# A minibinder at the surface of an ABC transporter domain

The starting design is an 85-residue helical minibinder that lays its first two helices and their neighboring loops against the target, an ABC transporter domain-containing protein from the Terrabacteria group.

Target sequence: MKENGYIIKIEGLTSGYGKKEILHELSIEVKQGEITTIIGRNGVGKTTLLDTIMGFLKPMKGNIFFQEKDISGCAPHIVTKMGVAYVPQGKAVFPHMTVEEHLDLGAWTLQDKDRIKTIREKVFHLFPRLEERKSQKGGTLSGGERQMLSIGRALMGNPKLLLLDEPSFGLAPKLVDSFFQAIRKNVFPFWSQRL

Starting design: MNREIFFKLLRKYPEAVAEFLKEELHFVYPEEEIKEDLAEVFKVYAKYPDEEIREAGKEVSEKYVKILKKYGYEVNEEMKKIFEQ

Here is the predicted structure of the unmutated complex.
Amino acid sequence: MKENGYIIKIEGLTSGYGKKEILHELSIEVKQGEITTIIGRNGVGKTTLLDTIMGFLKPMKGNIFFQEKDISGCAPHIVTKMGVAYVPQGKAVFPHMTVEEHLDLGAWTLQDKDRIKTIREKVFHLFPRLEERKSQKGGTLSGGERQMLSIGRALMGNPKLLLLDEPSFGLAPKLVDSFFQAIRKNVFPFWSQRL
Amino acid sequence: MNREIFFKLLRKYPEAVAEFLKEELHFVYPEEEIKEDLAEVFKVYAKYPDEEIREAGKEVSEKYVKILKKYGYEVNEEMKKIFEQ
């Protein structure tokens, strides 16, 4: 298996809302197994990019390739079924559902019980606070814990690419490093940071 | 779909499951996919030997339809037949 393939490739992308162009002929490549941080002067450009990748916006110009397949303008559910998970800024948790139940819900596409158990163990290793609180309802979690849970739920679907829009971690620096190291090794993280 | 986990959560948290489908999976609701989901829910619950679980599955299917209508999706004659069998 070749190591240095690109998971996502964007060529000359112009996108925005109605007639307003926010992205102007943007070209970027994200390598498989890498964390890519998108840095820009305004957050609207980052969110517009993620929305266009996910199919919420149709490119006005250019193309988006995921695993060498053209996904430009594909509907969001198709992009999601192909293995792209998206965690928008401030993703809510389900207040009456326990942490463990959130993770179970995230695994809805997986049939293999051993695979589900393995991924859950990885999520708990990544976020030990969630394991400590696995029977606790989502509504009782702190803001940082809710962010951990939202990411953990997305990881349970075993995505090939994870898109994070300005994750407000509230996380200790050591945990942030551990999180990105684990994601790089096991999932194809695509991550953006707010400027 | 992991039916065992999914139906358990759908029974307990029908609105949370519906929101998850719409907001996290971006489940596009062409009428055919809605019918397939409802048919699978009913078939699984109809096979349970426990009458209370079977009735709960029927209740869950009805709650799911209410949520779909709240989000602007129509429920047609074929969907109604699923609940009546």

Binder helix 1 runs along target E101, D104, L105 and W108. Helix 2 covers target F94 and reaches K91 and R153, and the following loop meets target F56, P76 and H77.

All structures here are computed, and every change in binding is a prediction rather than a measurement. Each mutant is compared with the parent sequence, the best design up to that point.

## The first two helices

Is the Y13→I + L25→T mutant worth ordering: does it bind better or worse than the parent sequence?

Result: Much worse, by prediction. Binder loop residue Y13 lies against target H96, M97 and E101, hydrogen-bonding to the H96 backbone and to E101, while L25 in helix 2 rests on target W108. The mutant cannot be placed reliably. Isoleucine cannot make tyrosine's side-chain hydrogen bonds, a plausible cause, though either mutation could contribute.

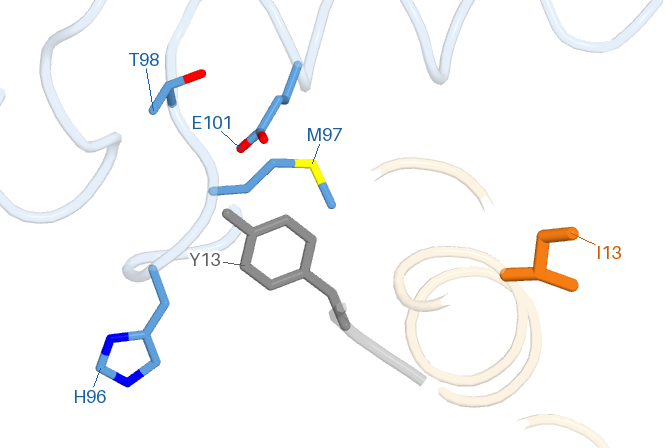
Y13→I overlaid on the parent's pose, with the old side chain gray, the new one orange, and target H96, M97, T98 and E101 blue. In every panel, a dashed line is a polar contact in that particular model; the text follows the consensus of the predictions, so the two can differ.

Should L9→Y + Y13→N be considered a gain-of-binding mutant?

Result: No, it is predicted to lose binding. L9 in binder helix 1 nestles against target E101, D104 and L105. Tyrosine may crowd that spot, and asparagine is probably too short to stand in for Y13. With no dependable pose, both explanations remain inferences.

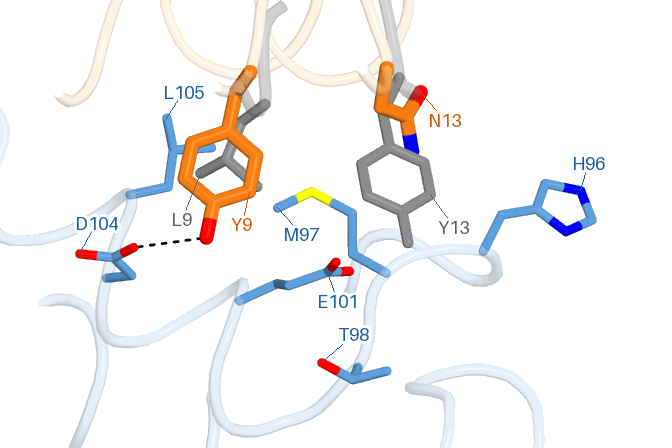
L9→Y + Y13→N near target H96, M97, E101, D104 and L105.

Following V17→E + E24→R, how does the binder compare with the parent sequence?

Result: It is expected to bind far worse. In binder helix 2, V17 grazes target L105, and E24 lies against target K91 and forms a salt bridge with R153. The mutant's placement is uncertain, but arginine would face positive neighbors and glutamate would bring charge near a hydrophobic side chain. Either could be costly.

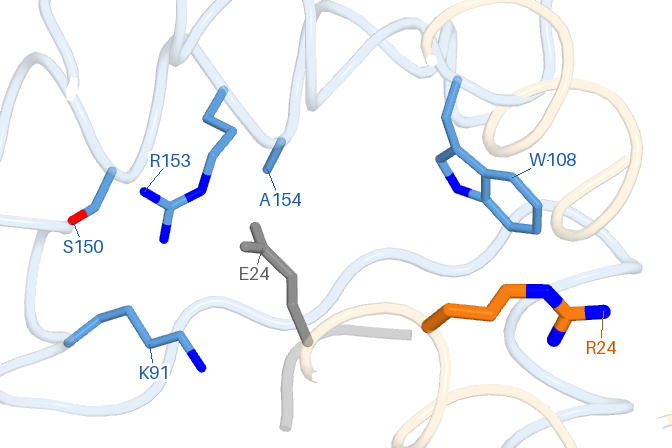
E24→R overlaid on the parent's pose, near target K91, W108 and R153.

Does binding get better or worse with F20→M?

Result: Worse, the prediction says. From binder helix 2, F20 fits among target F94, L105, G106, W108 and R153. Methionine keeps the hydrophobic character, yet no convincing pose emerges, suggesting that this site prefers a broad, rigid ring to a flexible chain.

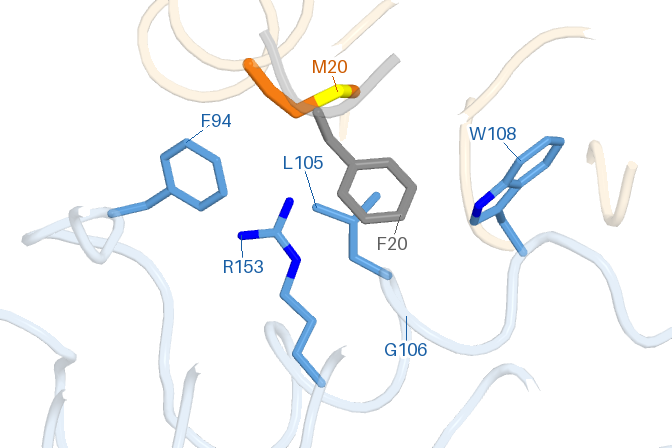
F20→M among target F94, L105, G106, W108 and R153.

## The loop after helix 2 and the later helices

What happens to binding when the binder carries Y29→L + I34→F?

Result: Predicted binding improves, and both mutations enter the parent sequence. Neither original residue touches the target consistently. In the loop, L29 now brushes target H77 and K81, while F34 in helix 3 has no stable contact. So little new contact does not explain the gain, and neither mutation can take the credit alone.

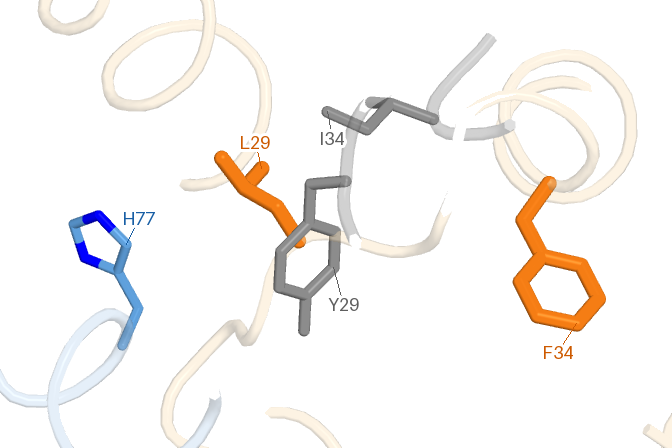
Y29→L + I34→F near target H77, with the old binder overlaid on the new pose.

Does the F27→M mutant gain or lose affinity?

Result: It loses predicted affinity. Binder loop residue F27 only skims target H77, and methionine skims both H77 and W108. These faint contacts leave the loss unexplained, though the ring might help shape the loop.

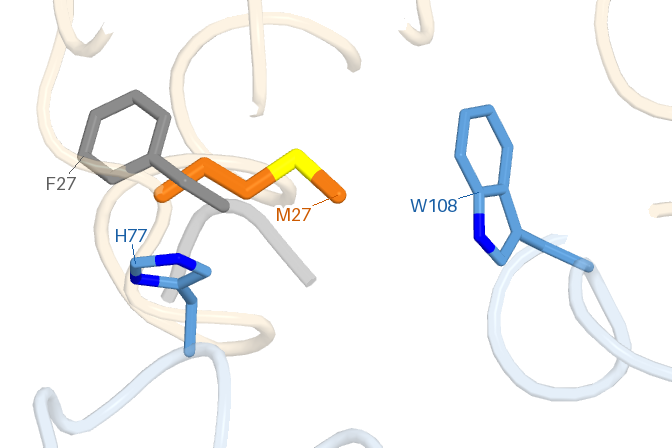
F27→M beside target H77 and W108.

Would an A56→L + N76→P mutant bind better or worse than the parent sequence?

Result: Better; computed binding improves, and both mutations are kept. Binder positions 56, in helix 4, and 76, in a loop, have no lasting target contact before or after. Leucine could improve internal packing and proline could stiffen the loop, but the contacts offer no explanation.

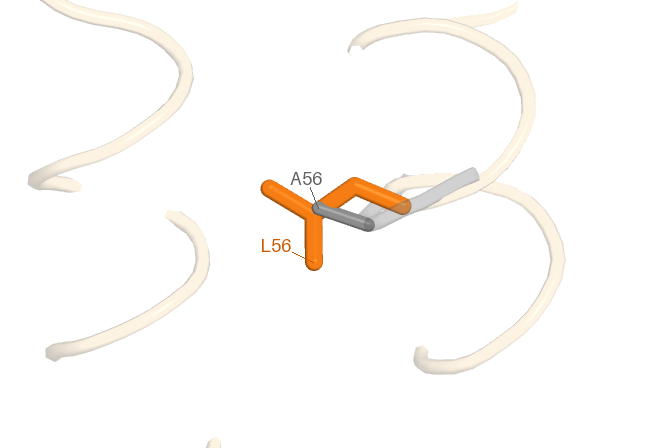
A56→L, with no target residue close enough to show.

## Helix 1 and the loop near target H77

Does I5→V + K12→F count as a gain-of-binding mutant?

Result: No, the predicted loss is large. In binder helix 1, I5 leans on target D104 and K12 forms a salt bridge with target E101. Valine shortens one side chain and phenylalanine removes the other's charge, and the mutant finds no reliable pose. The missing salt bridge is a reasonable suspect, although K12→F is not tested alone.

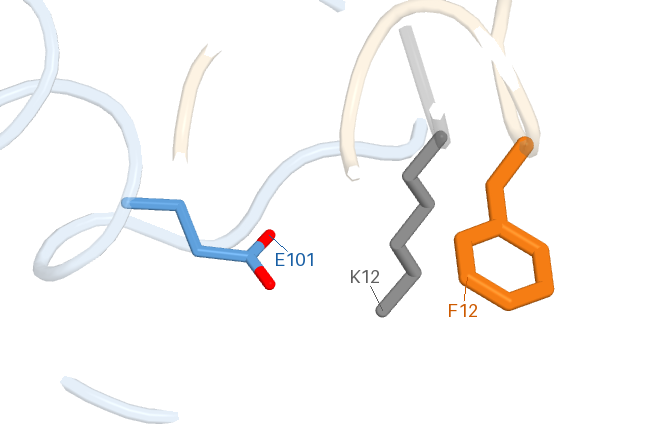
K12→F beside target E101.

After L29→M, how does the binder compare with the parent sequence?

Result: It is predicted to bind comparably, so leucine stays. In the current parent, binder L29 rests against target H77; methionine touches H77 and K81 lightly. This loop position seems to accept either hydrophobic side chain.

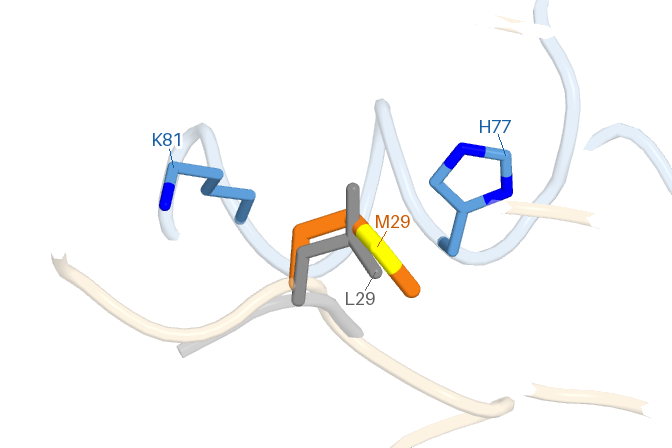
L29→M near target H77 and K81.

Is binding stronger or weaker with I5→H?

Result: Most likely neither, according to the model, and the parent is unchanged. Binder I5 sits against target D104, which histidine only grazes. The lighter contact has no evident cost, suggesting that close packing here matters little.

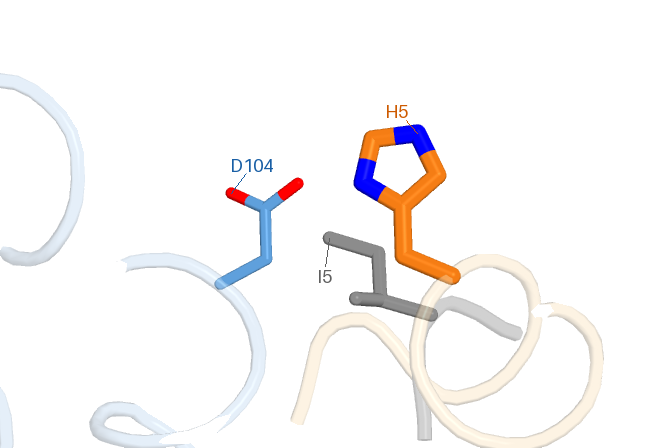
I5→H beside target D104.

## Helix 2 and the loop beyond it

What becomes of binding with E19→T + L25→H?

Result: It is expected to deteriorate. Binder T19 keeps the contact E19 has with target F94. H25 retains leucine's contact with target W108, adds a hydrogen bond to it and reaches T80. Elsewhere, binder E23 gains a salt bridge with target K91, E24 packs against K91 and H26 meets target H77, but binder F6 leaves target L105. That lost hydrophobic contact, or the cost of burying a polar histidine, may outweigh the additions.

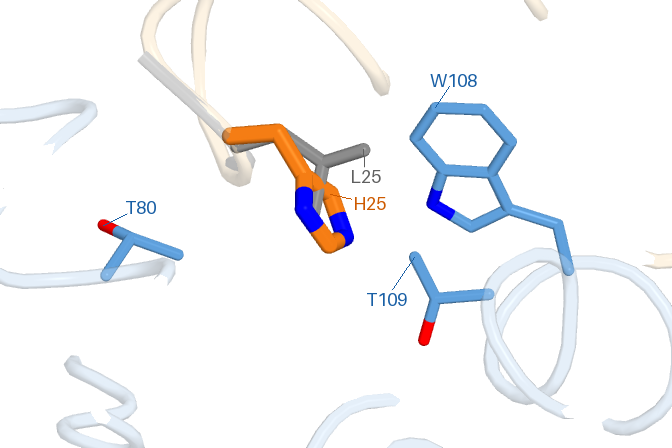
L25→H near target T80, W108 and T109.

Does L25→I gain or lose affinity for the target?

Result: It gains predicted affinity and becomes the parent sequence. Binder L25 lies on target W108, yet isoleucine makes no persistent target contact. Binder N2 now hydrogen-bonds to the backbone of target L110 and Q111 and packs against Q111. Meanwhile, binder E24 loses its salt bridge with target R153, and H26 leaves target P76. The branched side chain may act indirectly, by changing how the binder settles.

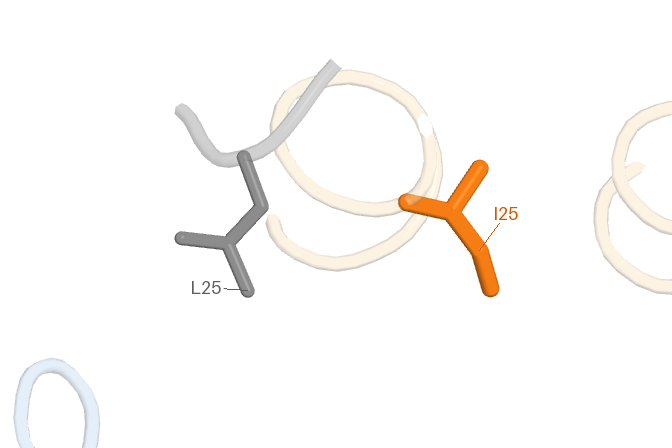
L25→I with the old binder overlaid on the new pose and no target residue close enough to show.

For someone ordering E24→D, is it a better or worse binder than the parent sequence?

Result: Neither; predicted binding is about the same, so glutamate stays. Binder E24 now forms a salt bridge with target K91 and touches W108. Aspartate does both, and binder E23 also pairs with K91. Keeping the negative charge appears to matter more than side-chain length.

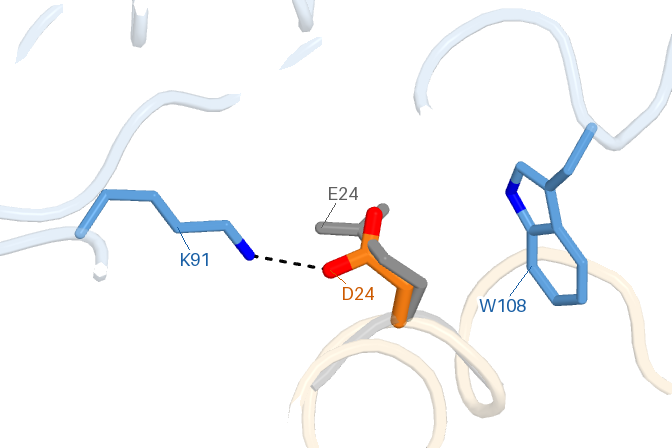
E24→D beside target K91 and W108.

Should E19→D + L29→P be called a gain-of-binding mutant?

Result: No, its computed effect is neutral, and it is not adopted. Binder D19 stays against target F94. Proline gives up the contacts of L29 with target H77 and K81, and binder F34 loses its present contact with target W108. These contacts seem dispensable, unless the mutations offset each other.

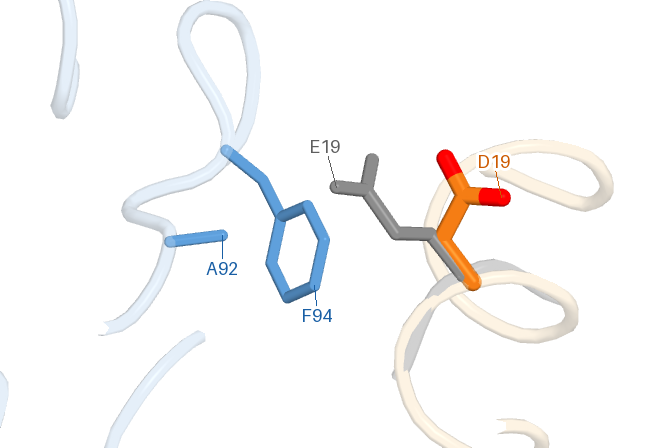
E19→D near target A92 and F94.

With F27→L + Y73→R in place, how does the binder compare with the parent sequence?

Result: Modelled binding is comparable, and the parent stands. Binder F27 by now lies against target M54, F56, P76 and T80; leucine keeps F56 and T80. Arginine loses the packing and hydrogen bond that binder loop residue Y73 makes with target H77. This patch seems to tolerate reduced contact, despite the earlier predicted loss with methionine at 27 in a different parent.

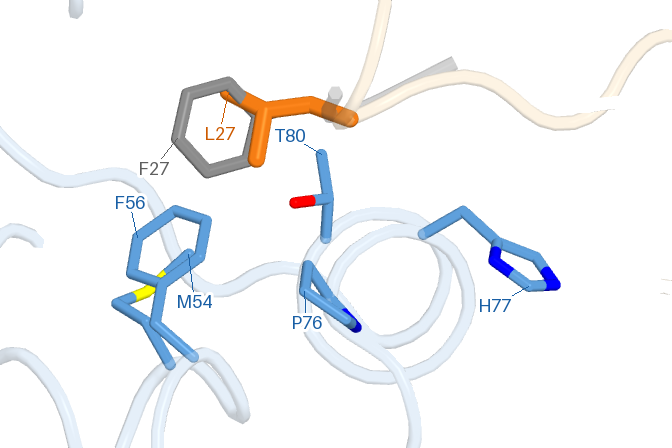
F27→L near target M54, F56, P76, H77 and T80.

## Helices 1 and 3

Does binding get worse or better with I5→L?

Result: Most likely neither, by prediction, so isoleucine remains. Leucine preserves the binder's contact with target D104 and also reaches I116. As with histidine, altered packing at this position makes little apparent difference.

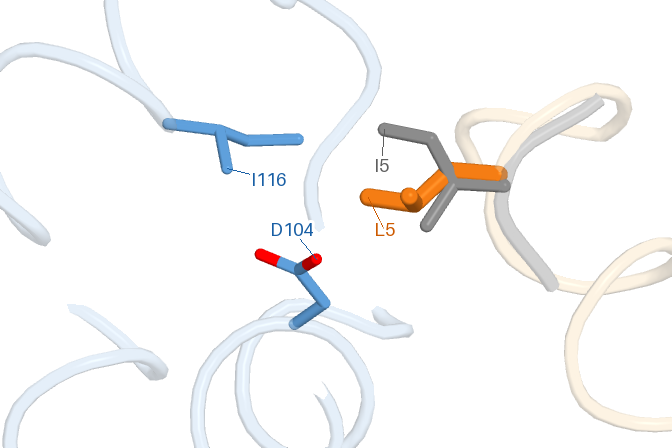
I5→L beside target D104 and I116.

What happens to binding with Y13→E + E33→F?

Result: Predicted binding falls sharply, and no trustworthy pose remains. Binder E33, in helix 3, merely brushes target Q111, whereas Y13 packs and hydrogen-bonds around target H96, M97 and E101. Glutamate at 13 would remove the ring and set a negative charge beside E101. That is the likelier cause, though phenylalanine at 33 may contribute.

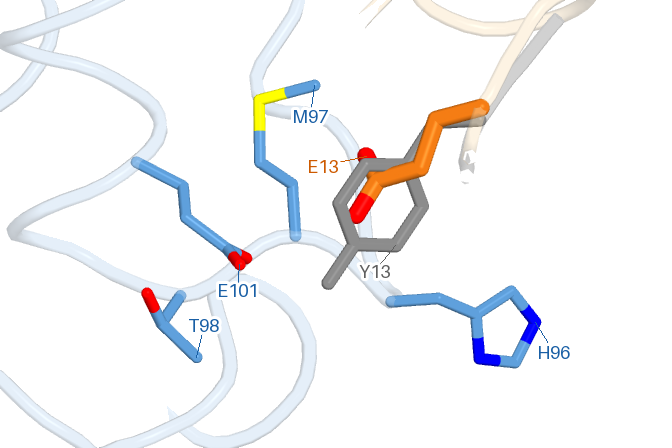
Y13→E overlaid on the parent's pose, near target H96, M97, T98 and E101.

Does the E33→Q mutant gain or lose affinity?

Result: Neither; predicted affinity is essentially unchanged, and glutamate stays. Glutamine drops the binder's faint contact with target Q111, suggesting that neither this contact nor the charge contributes much.

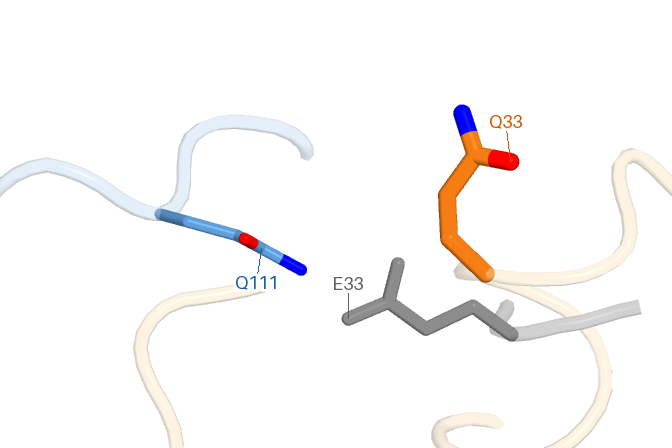
E33→Q near target Q111.

## What this target wants from a binder

The best design carries L25→I + Y29→L + I34→F + A56→L + N76→P. It is predicted to bind far better than the starting design, and its interface is modelled with confidence.

Final design: MNREIFFKLLRKYPEAVAEFLKEEIHFVLPEEEFKEDLAEVFKVYAKYPDEEIRELGKEVSEKYVKILKKYGYEVPEEMKKIFEQ

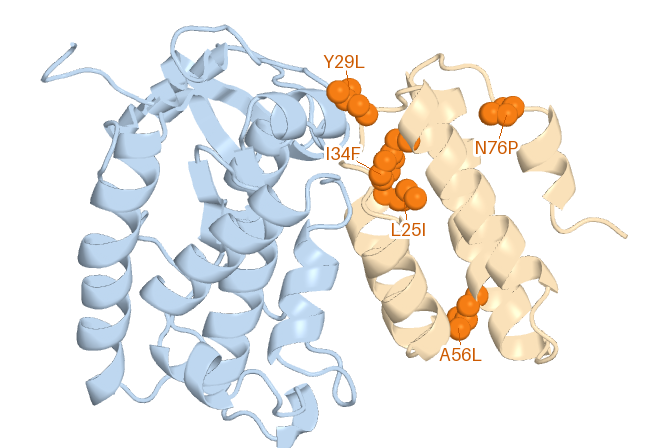
The final complex, with the target pale blue, the binder pale orange and the side chains that differ from the start as orange spheres.

The predictions favor a hydrophobic center on target F94, L105 and W108, covered by binder F6, L9 and F20. The clearest evidence is for the aromatic ring at 20, where methionine alone lowers predicted binding. They also favor tyrosine at 13, packing and hydrogen-bonding by target H96 and E101. Every mutant that replaces it fares worse, though each carries a second mutation.

Around that center, the models favor complementary charges: lysine at binder 12 facing target E101, and glutamate or aspartate at 24 facing target K91. The final pose adds salt bridges from binder E4 to target K113 and from binder E31 to target K81, along with hydrogen bonds from binder N2 to the target backbone, none of them probed by mutating those residues.

Binder positions 5, 19, 29, 33 and 73 accept at least some substitutions. Position 27 takes phenylalanine or, in one paired mutant, leucine, but methionine is disfavored. Isoleucine is preferred to leucine at 25 without touching the target itself, and the L56 and P76 pair in the binder also helps from outside the interface.

The predictions argue against giving up the rings at 13 and 20, placing like charges opposite target E101 or the K91 and R153 patch, and assuming that extra contacts will strengthen binding.